# Designing a Minibinder for a Phage Protein

A methionine stands out from a helix of this phage protein, its flexible, nonpolar side chain flanked by acidic residues. Around it lies the site approached by a helical minibinder of 94 residues. The structures and all effects on binding described here come from a prediction model, not from laboratory tests.

Target sequence: MSNLKTYVEVHFGGKQRLLKYDVNSACDLEDHFGKGVPAILNEEQIGFRLCRGFYWAGLKWKEHGLTIQRVGLMLNKEIQEEGKTIMDMMEPVMDALKKSRLLNAPKDEFDEQDAVGNEEEPDEDSEVTPN

Starting binder sequence: SEEKEKIREVLQGYEGRLKNALDDLAYLLRKAQEKGQKEVVANIELLMEIVQFLLKVVQEAKYSPEGKKVLESAEKLAPTIEEIVEMIEEKVNQ

Predicted structure:
């Protein structure tokens, strides 16, 4: 078990992807959610919006050009076609937040360059490359 | 009694744990605000929205046919959320 990794492997949108939260992710989340939401959203819409935003922010570090709309399509596929609930989908998000530099004490933040140059997972140098 | 009643009792326990986590986060939010820890404040606010949503799902699941599925997710999520709250507490108290 490696507590030195700051990412989580997740199956999302038909392939294995790497989910990670850092300062850039925090900025993206603040920009995305800080614009506010209509008060008329029901709980399912709020849950979907939260989950979509977190997956979008957490995948962007490896998957450049990923849009919130594409993440929404992938998330909807997981729910409608794979039988997942929003709670199911939030499990990897919470795990990744737990591992993140955002929540760790500053003097314990040595995982971001674990083993020098391993920030991008060795088996995939580009996003969306299948094995 | 029925298995549904047992599931509801377990979900009630997770409901309580999520409520406690939310109360802890609300307290930590105030402390972080008093200390001017802006990054921590933003992180707590986002986390509170997630926990509030999960709490609502658990509350509704107590009387839903999907209660067992929600219970399985809560079993994994609640301990992780509690650990995150502890990490935030350590960061706020630095």
């Amino acid at each position: 078990m490696s507590n030195l990794k700051t990412y989580v492997e997740v199956h999302f949108g038909g392939k294995q992807r790497l989910l990670k939260y850092d300062v850039n992710s925090a900025c993206d989340l603040e920009d995305h959610f800080g614009k506010g939401v209509p008060a008329i959203l029901n709980e399912e819409q709020i849950g979907f919006r939260l989950c979509r935003g977190f997956y979008w922010a957490g995948l962007k570090w490896k998957e450049h050009g990923l849009t919130i709309q594409r993440v929404g399509l992938m998330l909807n596929k997981e729910i409608q076609e794979e039988g997942k609930t929003i709670m199911d989908m939030m499990e990897p998000v919470m795990d990744a937040l737990k591992k993140s530099r955002l929540l760790n004490a500053p003097k314990d933040e040595f995982d971001e360059q674990d083993a020098v140059g391993n920030e991008e997972e060795p088996d995939e140098d580009s996003e969306v490359t299948p094995n | 009694s029925e298995e549904k009643e047992k599931i509801r009792e377990v979900l009630q326990g997770y409901e309580g744990r999520l409520k406690n986590a939310l109360d802890d986060l609300a307290y930590l939010l105030r402390k972080a605000q008093e200390k001017g820890q802006k990054e921590v404040v933003a992180n707590i606010e986002l986390l509170m929205e997630i926990v509030q949503f999960l709490l609502k799902v658990v509350q509704e699941a107590k009387y839903s046919p999907e209660g067992k599925k929600v219970l399985e997710s809560a079993e994994k999520l609640a301990p992780t959320i509690e650990e995150i709250v502890e990490m935030i507490e350590e960061k706020v108290n630095q």

The methionine is target M87. With target L29, F33, L50, F54, I86, M90, M94 and L103 it forms a hydrophobic surface, bordered by the acidic D88 and E91 and the basic K98. The starting binder lays its second and third helices across this surface. Mutations always refer to the binder, which has an M87 of its own.

1. The variant S73A, T80N, I81V is predicted to weaken binding greatly relative to the starting design. Binder S73 lies against target M87 and hydrogen-bonds to target D88 and E91, which alanine's side chain cannot do. Asparagine puts an amide where binder T80 meets target M94 and K98, while I81 only grazes target M94. The variant has no reliable placement, so its new contacts are unknown.

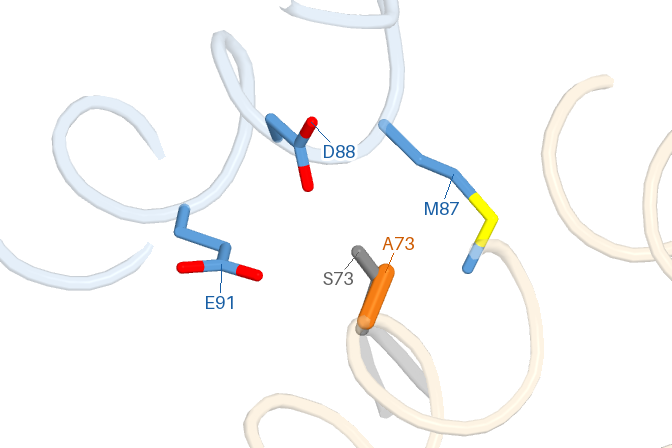
S73A near target M87, D88 and E91, overlaid on the earlier design's pose, with the old side chain gray, the new one orange and the target's residues blue. Dashes in these pictures mark polar contacts in a single prediction; the text counts only contacts that most of the models share.

2. With E49Y, K69W and M87S, predicted binding is much weaker and the binder's position is uncertain. Binder K69 hydrogen-bonds to the backbone of target G83, a reach that rigid tryptophan may not match. Serine is probably too short to replace binder M87 against target K98, L103 and N104. Binder E49 has only a faint contact with target L50 to lose.

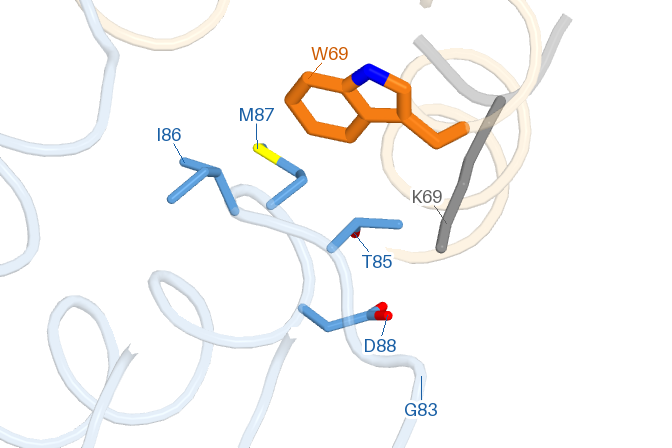
K69W beside target G83, T85, I86, M87 and D88.

3. Predicted affinity is far lower for N43S, S73K and E83S, with no dependable complex. The mutations shorten binder N43, which hydrogen-bonds to the backbone of target L102, and remove the salt bridge from binder E83 to target K98. Lysine at 73 complements the nearby acids in charge, but may be too long for the space serine occupies.

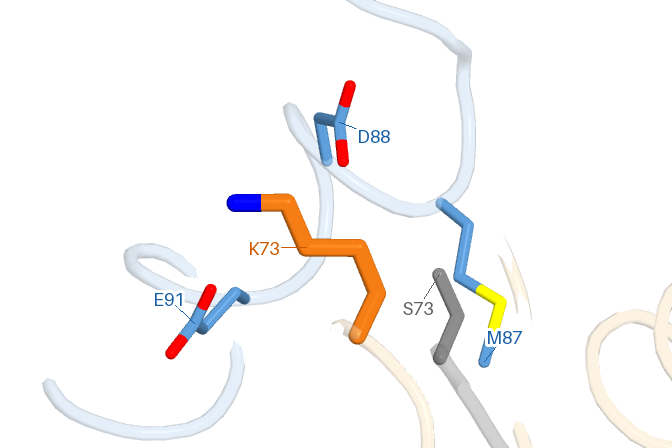
S73K with target M87, D88 and E91.

4. Together, K56E, K76R and K91F are predicted to weaken binding sharply, and the modelled arrangement is unreliable. Glutamate at 56 could repel target E43, which the lysine touches. Phenylalanine cannot reproduce the hydrogen bonds from binder K91 to the backbone of target L102 and N104. Arginine at 76 retains the charge that pairs with target E91, though its own effect cannot be separated.

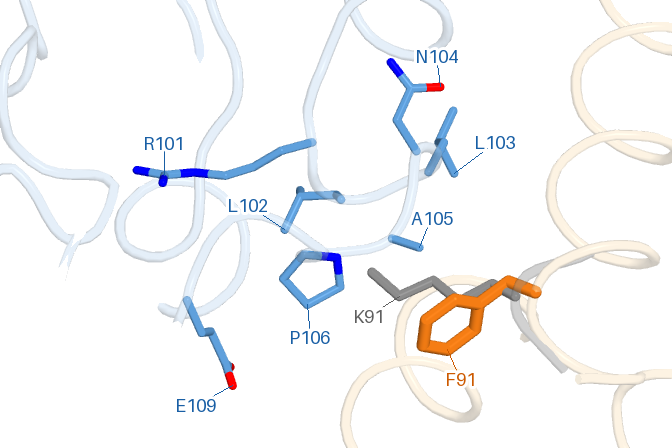
K91F beside target R101 through P106 and E109.

5. For F53E, L54H and V57L, predicted binding is far weaker, and no clear binding mode emerges. Binder F53 covers target G47 and I86, while binder L54 and V57 rest against target M87. Burying glutamate and histidine here would strip them of water with little in return, a likely cost. Leucine at 57 stays nonpolar but adds bulk.

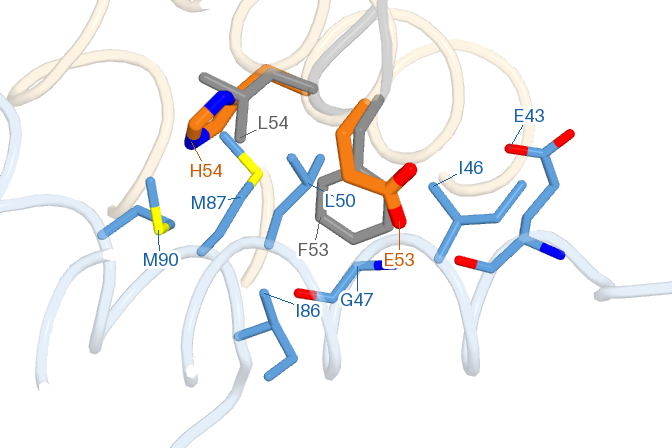
F53E and L54H, overlaid on the earlier design's pose, with target E43, I46, G47, L50, I86, M87 and M90.

6. The mutations N43I, L77K and M87S give much lower predicted affinity and an unresolved interface. Binder L77 nestles among target M87, E91 and M94. Lysine might pair with the glutamate, but would also bring charge against the methionines. The variant additionally gives up the hydrogen-bonding amide of binder N43 and the long side chain of binder M87.

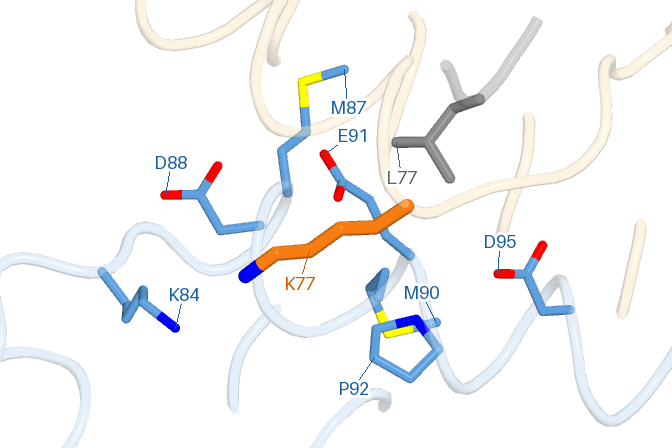
L77K, overlaid on the earlier design's pose, with target K84, M87, D88, M90, E91, P92 and D95.

7. Combining A42Q, K56Y and I84F is predicted to weaken binding substantially, leaving the binder without a trustworthy placement. Binder A42 touches target E30, binder K56 touches target E43, and binder I84 fits among target M94, K98 and L103. Every replacement is bulkier, so crowding is a plausible cause.

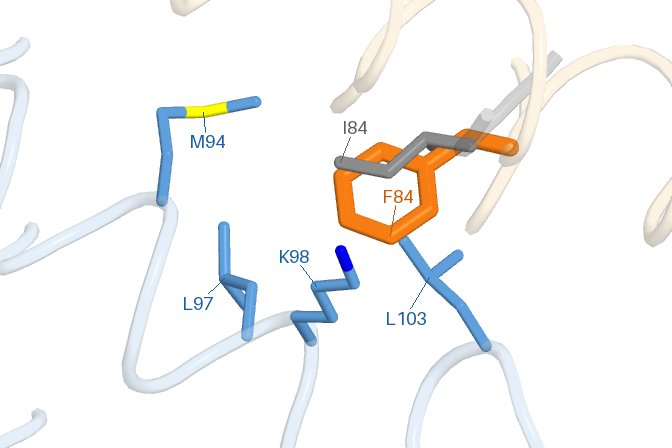
I84F among target M94, L97, K98 and L103.

8. The variant L18F, E49R, L54F is predicted to strengthen binding. Where binder L54 meets only target M87, phenylalanine also reaches target M90 and M94, and methionine's polarizable sulfur is a good partner for an aromatic ring. Binder F18, in the first helix, gains a light touch on target M87, and R49 brushes target F33 and V37 as well as L50. Elsewhere, binder V70 leaves target M87, I84 leaves target M94, and K91 loses its hydrogen bond to target L102. Wider coverage of the methionines may outweigh these losses, though no mutation is tested alone. This becomes the best design so far, and all three mutations carry forward.

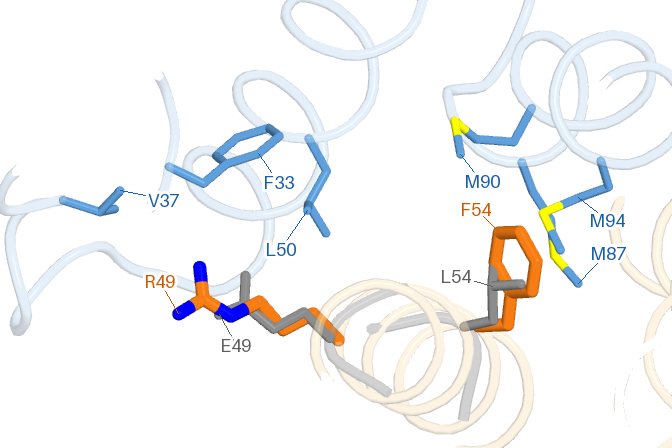
L54F and E49R with target F33, V37, L50, M87, M90 and M94.

9. Against this new baseline, R49I, L77I and M87E yield weaker predicted binding. Binder I49 makes firmer contact than arginine, settling against target V37, P38 and L50. However, I77 keeps target M87 and E91 while losing M94, and binder E87 only skims target K98, abandoning L103 and N104. Binder A42 and K69 also slip off target E30 and T85. The lost nonpolar contact seems to outweigh the gain at 49.

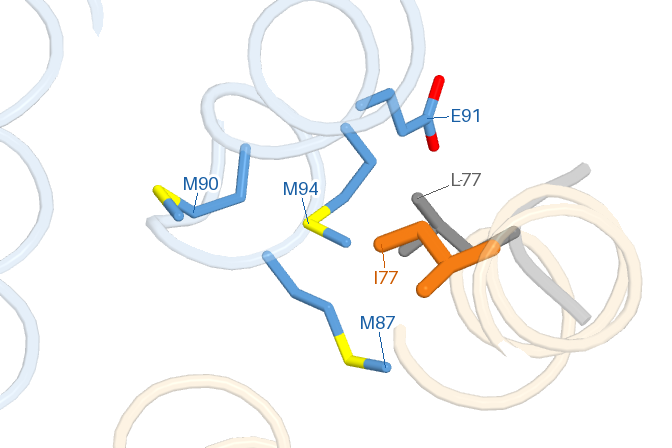
L77I with target M87, M90, E91 and M94.

10. Predicted affinity is far lower with L46I, K56E and L77M, and the docking is uncertain. Isoleucine branches closer to the backbone than leucine, which may disturb the fit of binder position 46 against target L29. Methionine at 77 is nonpolar but differently shaped from the leucine that meets target M87, E91 and M94. Glutamate at 56 again risks repelling target E43.

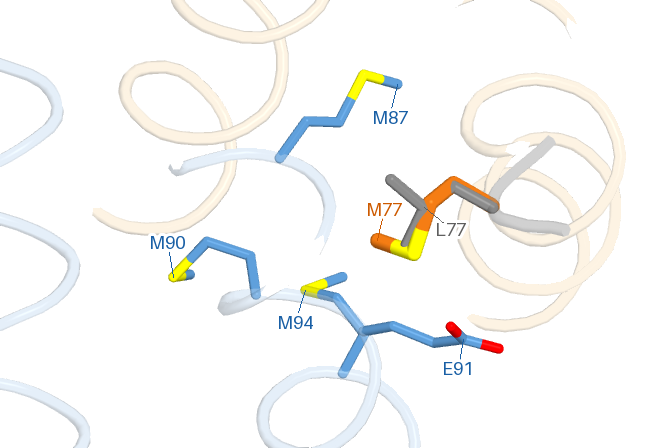
L77M with target M87, M90, E91 and M94.

11. Introducing L47M, S73H and I84E is predicted to weaken binding severely, with no well-defined complex. Binder L47 lies just within reach of target M94, L97 and L103. Histidine can hydrogen-bond, but its ring may not fit where binder S73 meets target M87, D88 and E91. Glutamate at 84 offers target K98 an opposite charge, yet is a poor partner for target L103.

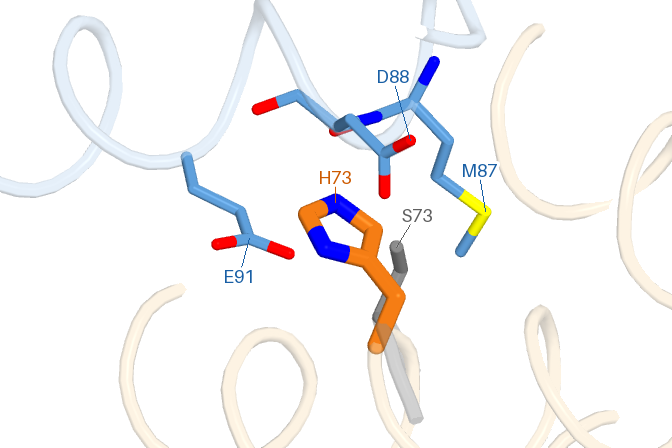
S73H, overlaid on the earlier design's pose, near target M87, D88 and E91.

12. With L46P, F53V and M87S, predicted binding is much weaker and the binder finds no convincing position. Proline lacks the backbone hydrogen that a helix needs and may distort the second helix where it meets target L29. Valine covers less than binder F53, which now spans target G47, L50 and I86. Serine at 87 again removes bulk beside target L103.

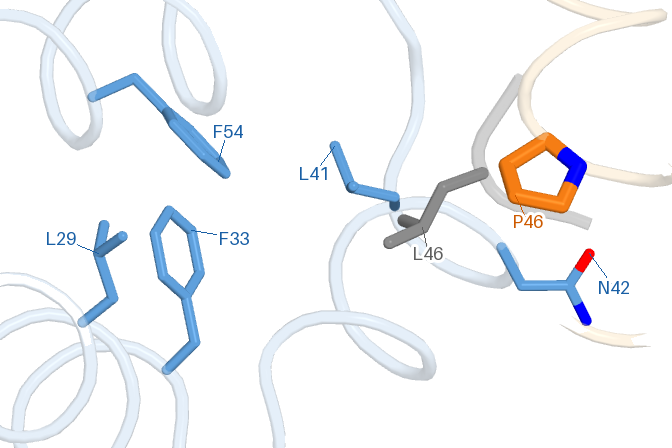
L46P with target L29, F33, L41, N42 and F54.

13. The set F18L, I50G, M87D has far lower predicted affinity, and its contacts cannot be read reliably. Binder I50 sits centrally against target F54, M90 and M94, so glycine probably leaves a cavity while also loosening the helix. Aspartate puts a short, charged group beside target L103, and F18L restores a leucine that originally had no lasting contact with the target.

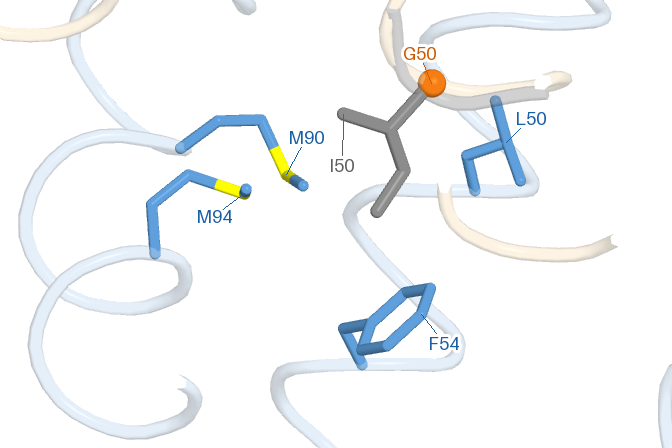
I50G, overlaid on the earlier design's pose, with target L50, F54, M90 and M94.

14. The mutations K69Y, S73E and I84Q are predicted to weaken binding greatly and leave the interface ill-defined. In the best design so far, binder K69 forms a salt bridge with target D88 besides contacting G83 and T85. Tyrosine removes that positive charge as glutamate at 73 adds a negative one near target D88 and E91, so repulsion is likely. Glutamine at 84 makes the contact with target L103 more polar.

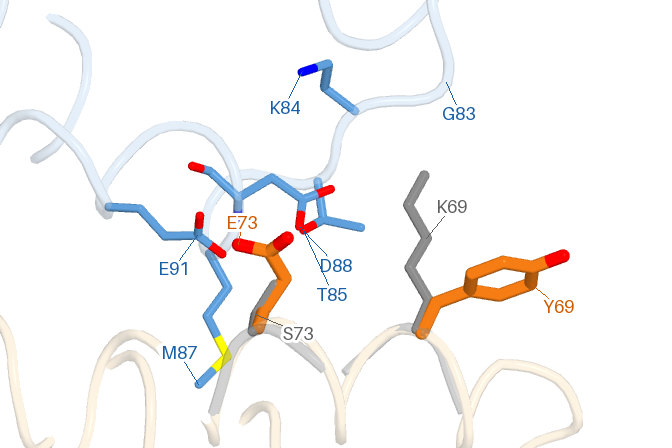
S73E and K69Y, overlaid on the earlier design's pose, with target G83, K84, T85, M87, D88 and E91.

15. For V10E, Q52S and I81V, predicted binding is stronger. Binder S52 rests against target L41, where glutamine made no persistent contact. Position 10 remains off the interface, and V81 grazes target M94 as isoleucine did. The unchanged binder E45 now touches target G36 and V37 and hydrogen-bonds to the backbone of G36, while binder A42 leaves target E30. The smaller serine may let the second helix approach this loop, but the credit belongs to the set. All three mutations carry forward in the new best design so far. The presence of I81V here suggests that it was not the main problem in the first variant.

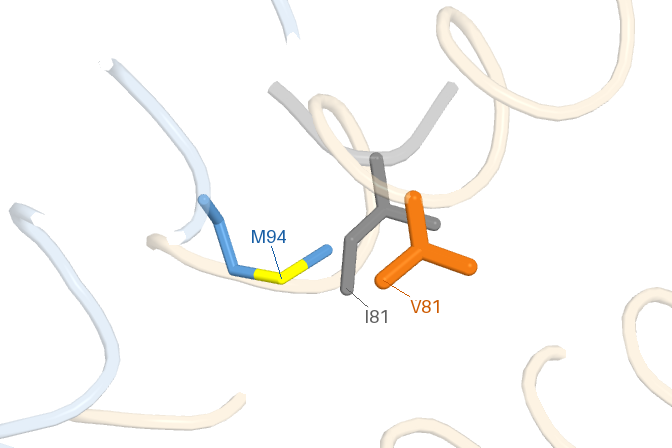
I81V beside target M94.

16. Adding N43L, K76F and L77N makes predicted affinity much lower, with no credible arrangement of the two chains. Binder N43 by now only brushes target A26 and L102, so it has little direct contact to lose. More probable costs are the removal of the positive binder K76 beside target E91 and the placement of a short, polar asparagine against target M87 and M94.

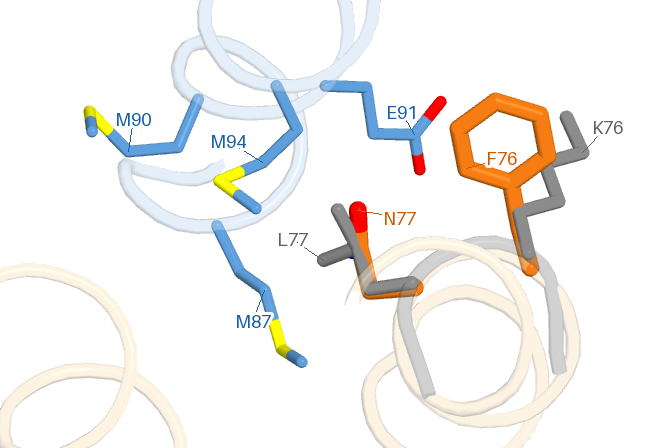
L77N and K76F with target M87, M90, E91 and M94.

17. The variant F54W, L77K, K91T is predicted to weaken binding markedly, and its placement is in doubt. Tryptophan may be too large for the space binder F54 fills among target M87, M90 and M94, and lysine at 77 brings charge to the same patch. Threonine is probably too short to replace binder K91, which again hydrogen-bonds to the backbone of target L102 and also touches L103.

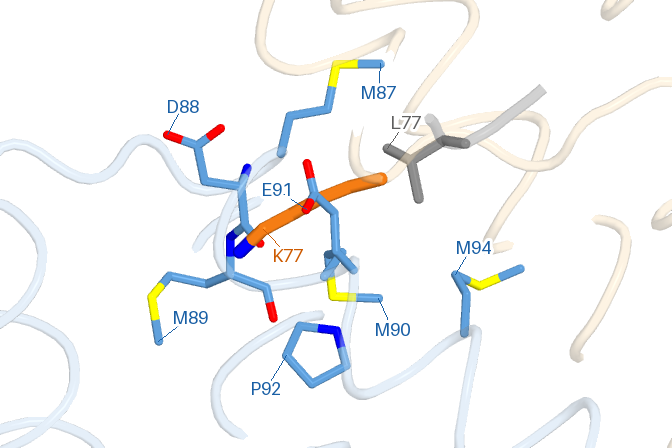
L77K, overlaid on the earlier design's pose, with target M87 through P92 and M94.

18. With R49P, I84L and K91Y, predicted binding is far weaker. In the best design so far, binder R49 lies against target F33 and hydrogen-bonds to the backbone of F33 and G36. Proline touches only target V37, and binder E45 also loses its hold on target G36 and V37. Binder L84 keeps target K98 but loses L103, while Y91 keeps target L103 but loses the hydrogen bond to L102. New contacts from binder E39 and N43 to target L102, and a hydrogen bond from N43 to target S100, apparently do not compensate.

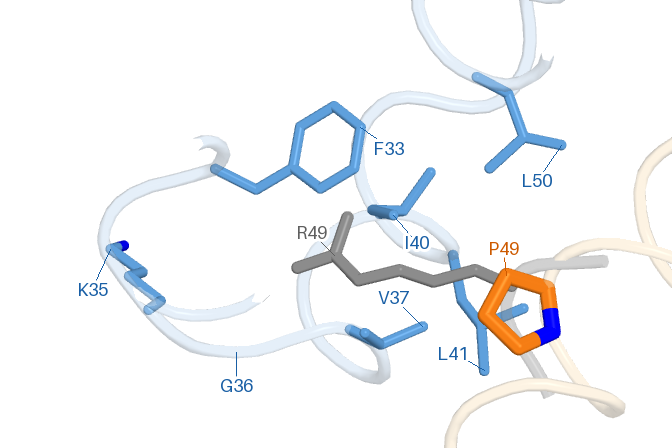
R49P with target F33, K35, G36, V37, I40, L41 and L50.

The best design overall is variant 15, which carries V10E, L18F, E49R, Q52S, L54F and I81V. Its predicted binding is far stronger than that of the starting design, and its interface is modelled with confidence.

Final binder sequence: SEEKEKIREELQGYEGRFKNALDDLAYLLRKAQEKGQKEVVANIELLMRIVSFFLKVVQEAKYSPEGKKVLESAEKLAPTVEEIVEMIEEKVNQ

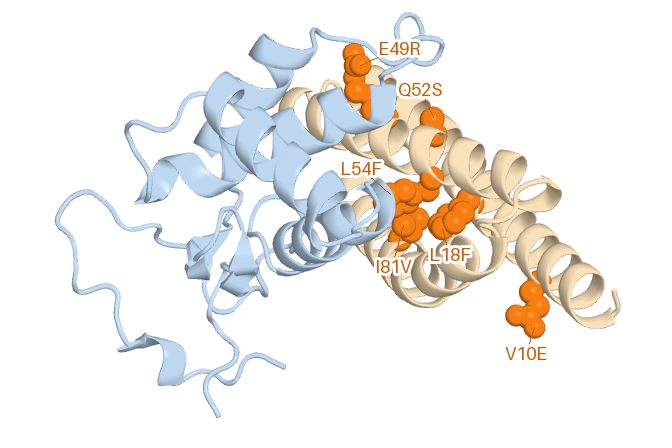
The whole final complex, with the target pale blue, the binder pale orange and the side chains that differ from the start as orange spheres.

Because every variant combines mutations, the preferences at single positions are inferences. The predictions favor a closely fitted nonpolar center: binder I50, F54 and L77 over the target's methionines M87, M90 and M94, supported by F18 and V57, with F53 against target G47, L50 and I86 and L46 against target L29 and F54. Toward target L103, they favor isoleucine at binder position 84 and methionine at 87.

At the rim, the predictions favor a small hydroxyl at binder position 73 beside target D88, lysines at 69 and 76 near the acidic edge, and glutamate at 83 opposite target K98. Binder R49 and K91 supply long hydrogen-bond donors for the target backbone, while S52 and E45 meet the loop around target G36 and L41, although E45 remains close to the like-charged target E30.

The predictions disfavor variants that put charged or polar groups in the nonpolar center, proline or glycine in the second helix, larger residues at 73, or acids facing the target's acids. Even nonpolar swaps at 77 and 84 appear only in variants with weaker predicted binding, suggesting that this surface asks for the proper shape as well as hydrophobicity.